Side-chain substitutions in a minibinder against an Ensifer tetratricopeptide repeat protein

The target is a tetratricopeptide repeat protein from Ensifer, possibly a single domain of it.

Target sequence: MAEDNGRAAKFYRLAADRGNVDAMVNLGLMLENGEGTAKDLPAARAMFRKAANEGDAFAGKKLAELTADETFQTAMLGKTSRIIK

Starting binder: SKKRRYFRLLERIAEKGEKTDNREKSEALLNMFIAAAEKARKYAGEEISELLSELIKLARSIREEIKEDPEFNVKFSFLALYIALERIVKLDQ

Predicted complex (target, then binder):
């Protein structure tokens, strides 16, 4: 249910604020997908960056993927959607 | 296929950058990446050249971050360059 995702996002935010790396990753995924919170790619990148700085390899990969996605966004507005995918 | 040789060079540079934990080597690899991407642009059509220009902008921004933040983890920045490059290579095929 959307209500259960909202409670999960709130929980992960509290745990991430306390330095829990798994919570940073989980919150990053929820922000990326808009689960339990509004979709917010800059915020997702920030969470993945925090987790990557703590040594989380999965978060590092997510950070790199979102960075690559953003690279073409400005130049590609209305030109081609293939680059973003 | 001078463009394709530069694409392969770019891939090798980014892969090496992912494995490098030396700041001076990382800056040198970024300079090499930018130079090789500029050369690839000269042999590319308009669409690919425009994408390579954006890739160059990303590489330049990473180079600035290295100068400004000694704790910056450039490993994932090189991974981002590799991912972006592969999308360009895929479109060129």
């Amino acid at each position: 249910m959307a209500e259960d995702n909202g409670r999960a996002a709130k929980f992960y935010r509290l745990a991430a604020d306390r330095g829990n790396v798994d919570a940073m990753v989980n919150l990053g995924l929820m922000l990326e997908n808009g689960e339990g919170t509004a979709k917010d790619l800059p915020a997702a990148r920030a969470m993945f960056r925090k987790a990557a700085n703590e040594g989380d390899a999965f978060a590092g990969k997510k950070l790199a993927e979102l960075t690559a996605d953003e690279t073409f966004q400005t130049a590609m507005l209305g030109k081609t959607s293939r680059i973003i995918k | 296929s001078k463009k394709r040789r530069y694409f392969r060079l770019l891939e090798r540079i980014a892969e090496k950058g992912e494995k490098t934990d030396n700041r001076e080597k990382s800056e040198a690899l970024l300079n090499m990446f930018i130079a090789a991407a500029e050369k690839a642009r000269k042999y590319a059509g308009e669409e690919i050249s425009e994408l390579l220009s954006e890739l160059i902008k990303l590489a330049r921004s990473i180079r600035e971050e290295i100068k400004e933040d000694p704790e910056f983890n450039v490993k994932f920045s090189f991974l981002a360059l590799y991912i972006a490059l592969e999308r360009i290579v895929k479109l060129d095929q």

Every structure here is a model, and every verdict on binding comes from computation rather than measurement.

The first candidate changes binder asparagine 73 to glutamine, at a loop position with no lasting target contact. Computed binding holds level, so the starting design remains the incumbent, the best so far. Gln73 only grazes target Ala52 and Asn53. Binder Glu47 loses its salt bridge to target Arg82, which suggests that pair is dispensable.

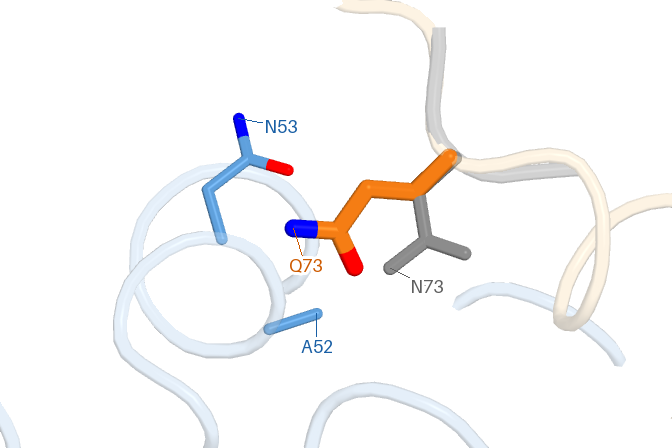
Binder asparagine 73 to glutamine near target Ala52 and Asn53, with the old side chain gray, the new one orange and target residues blue. Only one of the repeated predictions is pictured each time, with dashes for its possible hydrogen bonds; the text goes by what most predictions agree on, which may be fewer bonds.

Next, glutamate 47 to aspartate comes with alanine 80 to leucine. Glu47 pairs with target Arg82, while Ala80 sits against target Ala64 and Thr67. Computed binding goes down sharply, and the model cannot place the binder reliably. Leucine may be too big for the space between the helices, though neither substitution is tested alone.

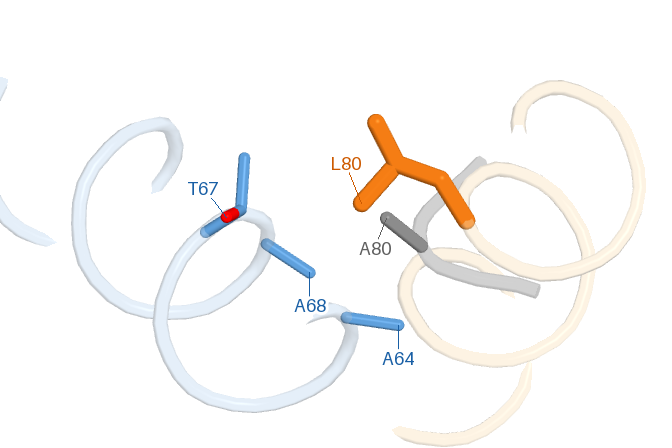
Alanine 80 to leucine, with target Ala64, Thr67 and Ala68.

Another candidate combines glutamate 47 to valine, at the same salt bridge, with leucine 58 to valine, where the leucine rests on target Thr67 and Thr71. The result is a large drop in computed binding, again without a trustworthy structure. Valine is shorter than leucine and less comfortable in a helix, so either site could be responsible.

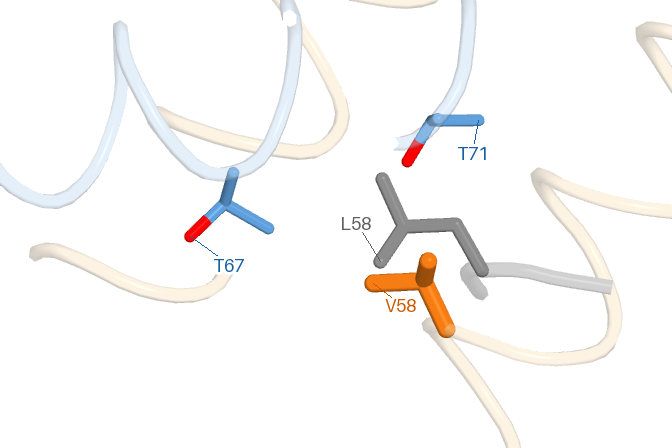
Leucine 58 to valine, with target Thr67 and Thr71.

Leucine 58 to serine alters that threonine-facing position by itself. Computed binding goes down a long way. Ser58 hydrogen-bonds to target Thr71 but no longer reaches Thr67. A small hydroxyl is apparently a poor exchange for a leucine covering the threonines' methyl groups.

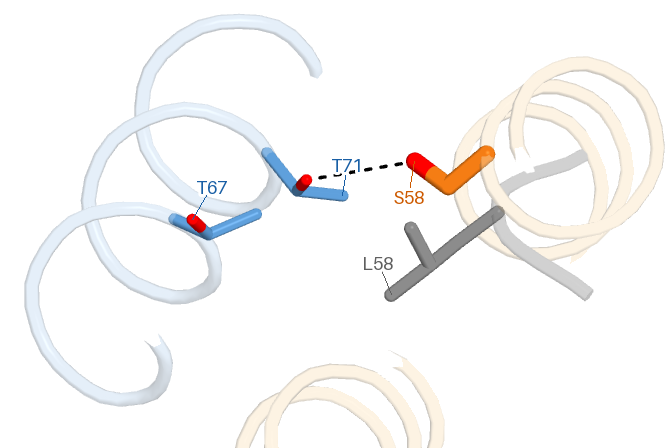
Leucine 58 to serine, with target Thr67 and Thr71.

On the binder's fourth helix, isoleucine 83 to aspartate is paired with alanine 84 to serine. Ile83 lies across target Ala64, Glu65 and Ala68, and Ala84 meets target Ala68 and Phe72. Computed binding falls steeply, and no dependable arrangement emerges. Both substitutions bring polar groups to a largely nonpolar patch, and the aspartate may also repel target Glu65.

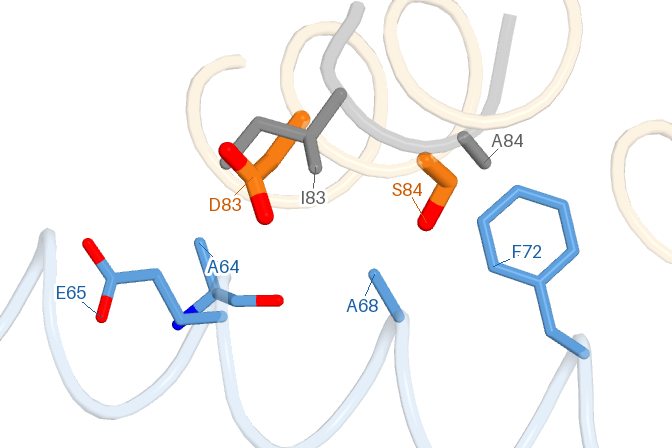
Isoleucine 83 to aspartate and alanine 84 to serine, with target Ala64, Glu65, Ala68 and Phe72.

On the third helix, glutamate 50 to arginine accompanies glutamate 54 to isoleucine. Glu50 forms a salt bridge with target Lys79, and Glu54 leans on target Phe72 and Ala75. Down goes computed binding, by a wide margin. Arg50 merely brushes target Ala75 and Gly78, while Ile54 keeps only Ala75. Reversing the charge beside the lysine could be costly, as could branching at 54.

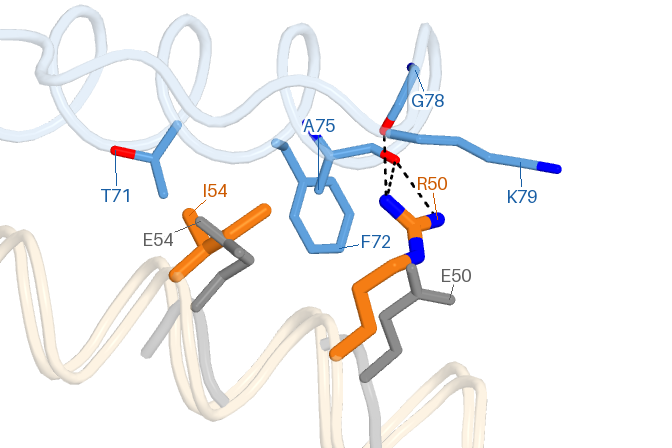
Glutamate 54 to isoleucine and glutamate 50 to arginine, with target Thr71, Phe72, Ala75, Gly78 and Lys79.

Isoleucine 83 to tryptophan enlarges the residue over target Ala64, Glu65 and Ala68. Computed binding goes down. Trp83 reaches target Lys61 but gives up Ala68, and binder Glu54 and Ala84 both leave target Phe72. The big ring probably disturbs how the neighboring side chains sit.

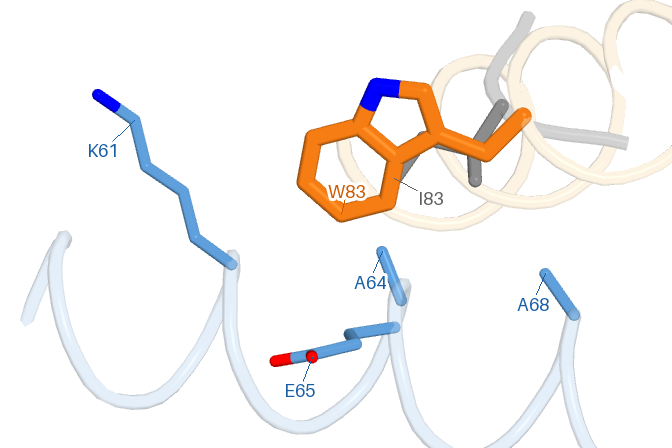
Isoleucine 83 to tryptophan, with target Lys61, Ala64, Glu65 and Ala68.

Glutamate 54 to threonine replaces the side chain against target Phe72 and Ala75, this time alone. It lowers computed binding. Thr54 contacts target Thr71 instead. Like isoleucine, threonine branches right next to the backbone, which may suit this helical site poorly.

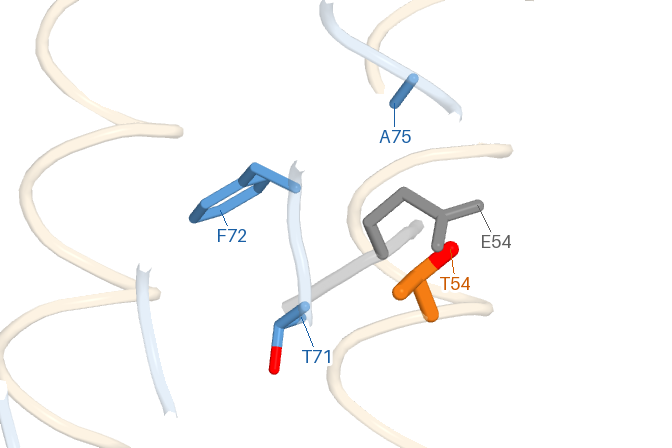
Glutamate 54 to threonine, with target Thr71, Phe72 and Ala75.

Leucine 79 to tyrosine and isoleucine 83 to proline come together. Leu79 touches target Lys61 and Ala64, one helical turn from Ile83 and its patch around target Glu65. Computed binding goes down heavily, leaving the binder's placement uncertain. Proline breaks a helix's backbone hydrogen bonding and is the natural suspect, but the tyrosine could contribute.

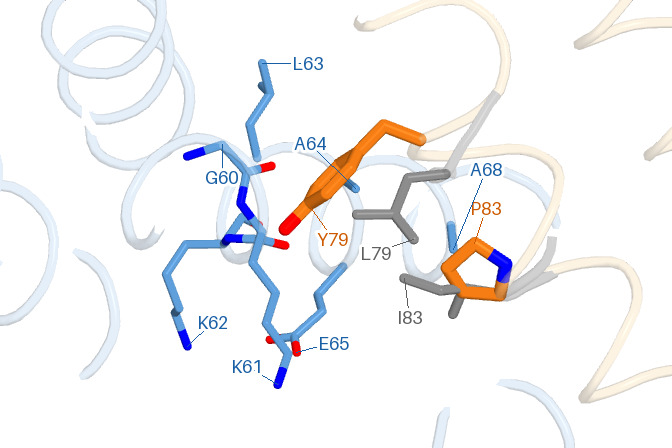
Leucine 79 to tyrosine and isoleucine 83 to proline, overlaid on the earlier design's pose, with target Gly60 through Glu65 and Ala68.

Isoleucine 88 to methionine changes a residue resting on target Phe72. Computed binding stays about where it is, and the starting design is still the incumbent. Met88 only skims the ring, while binder Glu46 and Glu47 form salt bridges to target Arg82 and Lys79, respectively. Close contact from position 88 seems optional.

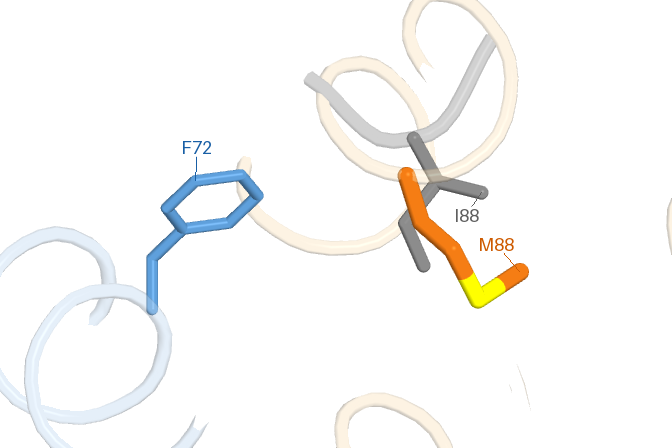
Isoleucine 88 to methionine, with target Phe72.

Isoleucine 83 to valine removes one carbon from the contact with target Ala64, Glu65 and Ala68. There is no real change in computed binding, and it is not carried forward. Val83 keeps the first two, while binder Arg87 reaches Ala68 and hydrogen-bonds to the Glu65 backbone. A compact hydrophobic residue appears sufficient.

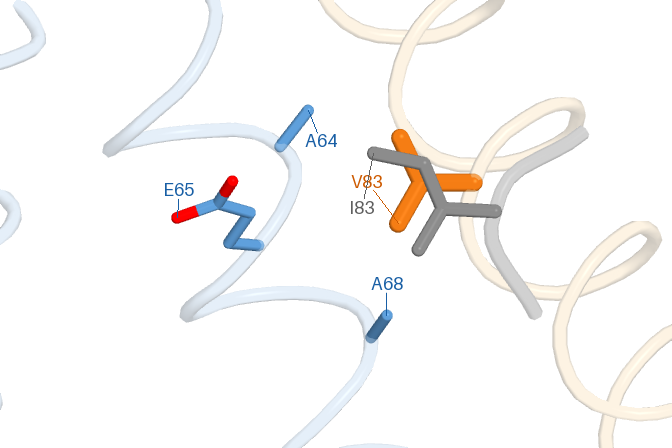
Isoleucine 83 to valine, with target Ala64, Glu65 and Ala68.

The next candidate has glutamate 47 to leucine and phenylalanine 76 to tyrosine. Glu47 is the partner of target Arg82, and Phe76 covers target Ala52 and Gly60. Computed binding goes up, making this the incumbent. Leu47 trades the salt bridge for nonpolar contact with target Met76, and Tyr76 retains the phenylalanine's partners. The added hydrophobic contact is a plausible cause, but the two effects cannot be separated.

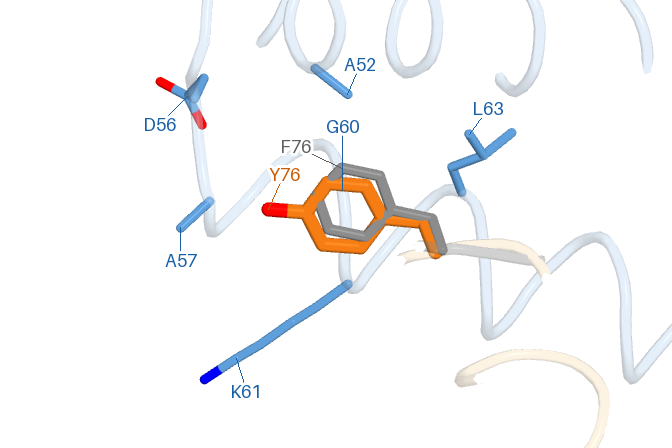
Phenylalanine 76 to tyrosine, with target Ala52, Asp56, Ala57, Gly60, Lys61 and Leu63.

On that background, leucine 79 to alanine is combined with isoleucine 83 to tryptophan. The original residues together span target Lys61, Ala64, Glu65 and Ala68. Computed binding plunges, and the model finds no convincing complex. Tryptophan was already unfavorable alone, and shrinking its neighbor probably removes useful contact without making suitable room.

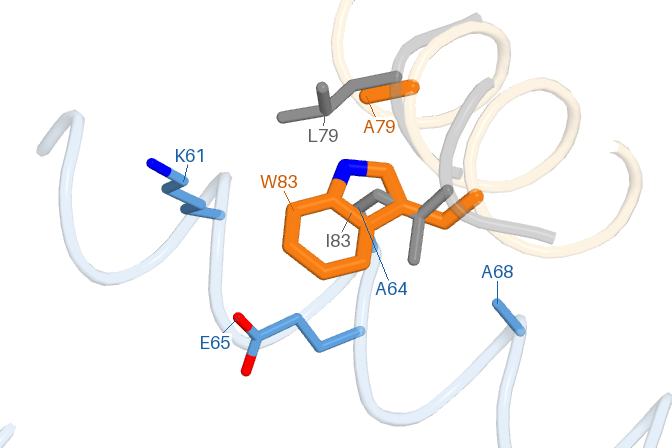
Isoleucine 83 to tryptophan and leucine 79 to alanine, with target Lys61, Ala64, Glu65 and Ala68.

Alanine 84 to leucine is tried with arginine 87 to lysine. Ala84 faces target Ala68 and Phe72, and Arg87 makes a salt bridge with target Asp69. This pair raises computed binding and joins the incumbent. Leu84 keeps both partners and adds target Thr71, while Lys87 preserves the bridge and also lies against Asp69 and Phe72. Binder Ile88 leaves that phenylalanine, and binder Leu91 gains target Met76. Fuller packing around the ring may explain the gain, though neither substitution can claim it alone.

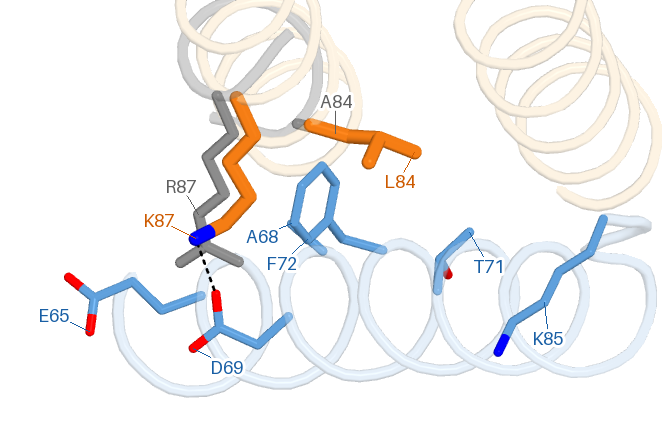
Arginine 87 to lysine and alanine 84 to leucine, with target Glu65, Ala68, Asp69, Thr71, Phe72 and Lys85.

Asparagine 73 to glutamine returns, with the asparagine now lightly touching target Ala52. Computed binding is essentially unchanged, so Asn73 stays. Gln73 hydrogen-bonds to the Ala52 backbone, but an exposed bond like this may do little more than replace one with water.

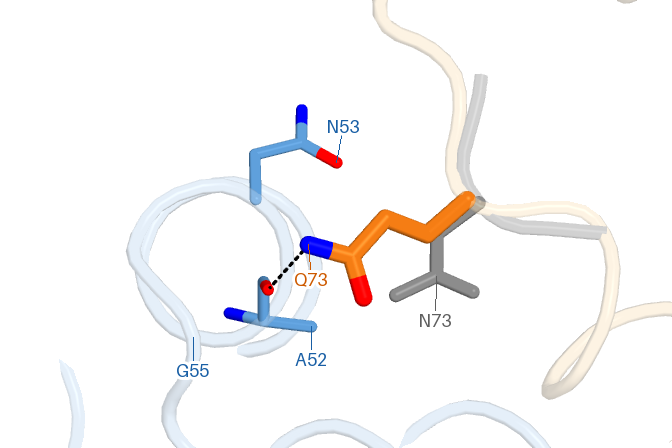
Asparagine 73 to glutamine, with target Ala52, Asn53 and Gly55.

Glutamate 54 to alanine shortens a side chain that now rests on target Ala75. Computed binding goes up, and the incumbent takes the alanine. Ala54 makes only faint contact with target Thr71 and Ala75, so new contacts do not explain the gain. Alanine may help by favoring the helix and removing a charge from a close approach, without threonine's or isoleucine's branching.

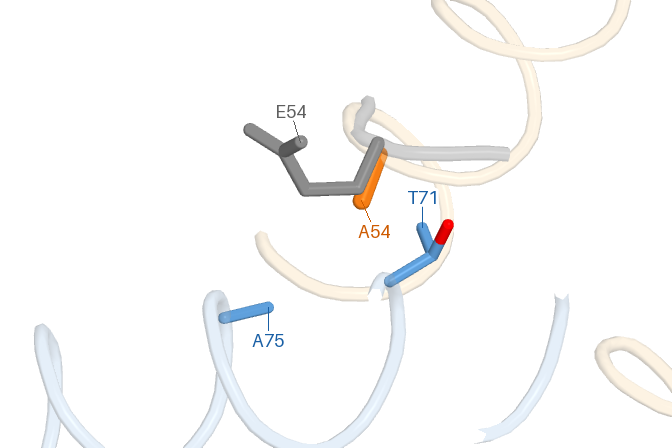
Glutamate 54 to alanine, with target Thr71 and Ala75.

In a binder loop, glutamate 71 to lysine goes with phenylalanine 72 to tyrosine. Glu71 has no persistent partner, and the binder's Phe72 just grazes target Arg49. Computed binding holds steady, and neither is kept. Tyr72 settles against Arg49 while Lys71 stays free, and binder Glu46 loses its salt bridge to target Lys79. The loop seems peripheral, or these effects cancel.

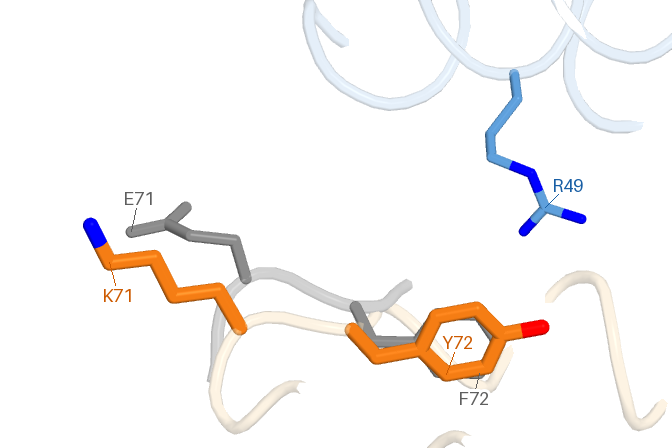
Binder phenylalanine 72 to tyrosine and glutamate 71 to lysine, with target Arg49.

Tyrosine 76 to lysine replaces the ring over target Ala52 and Gly60. With it, computed binding goes down. Lys76 keeps Gly60 but loses Ala52. Such small target residues leave a shallow surface that a flat ring probably covers better than a flexible, charged chain.

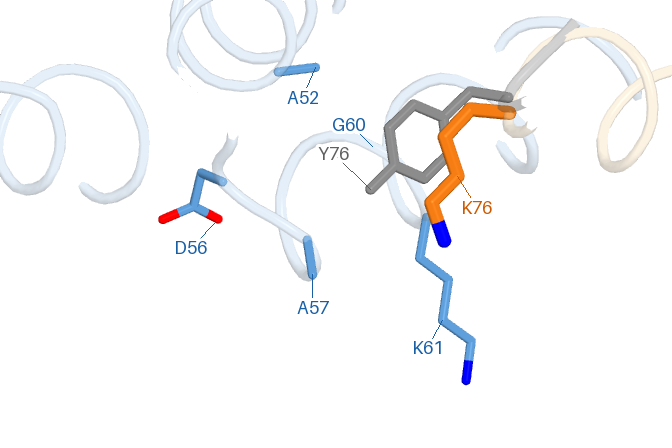
Tyrosine 76 to lysine, with target Ala52, Asp56, Ala57, Gly60 and Lys61.

Alanine 54 to tryptophan is paired with alanine 80 to valine. Ala54 is just within reach of target Thr71 and Ala75, and Ala80 sits on target Ala64 and Thr67. Computed binding drops a great deal. Trp54 presses against Thr71 and Ala75, Val80 keeps only Ala64, and the binder shifts position. Binder Leu58 loses target Thr67, and binder Tyr76 slides from target Gly60 toward Leu63, Ala64 and Thr67. Extra bulk at either site likely forces the move.

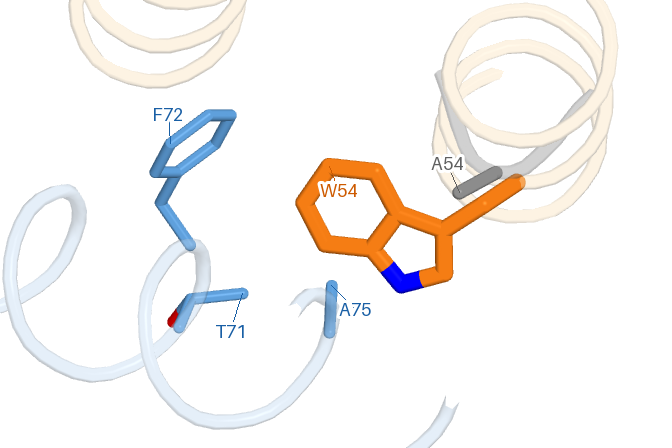
Alanine 54 to tryptophan, with the old binder overlaid on the new pose and target Thr71, Phe72 and Ala75 drawn.

The best design overall carries glutamate 47 to leucine, glutamate 54 to alanine, phenylalanine 76 to tyrosine, alanine 84 to leucine and arginine 87 to lysine. Its computed binding is far above the start's, and its interface is confidently modelled.

Final binder: SKKRRYFRLLERIAEKGEKTDNREKSEALLNMFIAAAEKARKYAGELISELLSALIKLARSIREEIKEDPEFNVKYSFLALYILLEKIVKLDQ

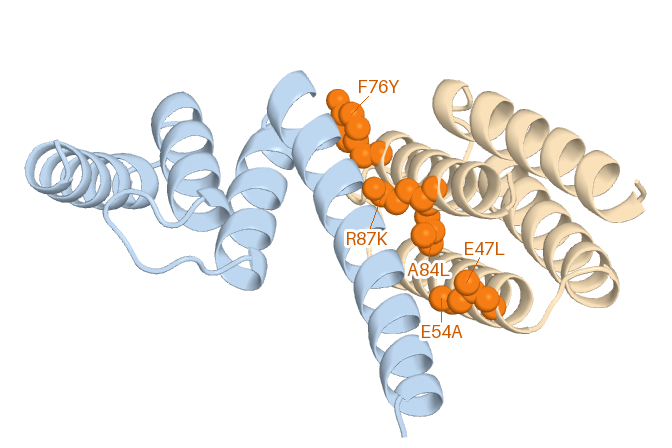
The final complex, with the target pale blue, the binder pale orange and side chains that differ from the start as orange spheres.

For this target, the predictions favor a mostly nonpolar face on the binder's third and fourth helices. They favor an aromatic ring at 76 over target Ala52 and Gly60, Leu79 and isoleucine or valine at 83 around target Ala64, and Leu58 on target Thr67. Binder Leu51, Leu84 and Leu91 gather around target Phe72, and Leu47 ends up against target Lys79. Alanine is preferred at 54 and looks safest at 80. Charge fits at the margins, with binder Lys87 meeting target Asp69 and binder Glu46 meeting target Lys79.

The predictions argue against serine at 58, lysine at 76, threonine at 54 and tryptophan at 83. On weaker evidence from paired substitutions, they also discourage bulk at 54 or 80, aspartate or proline at 83, and a positive charge at 50.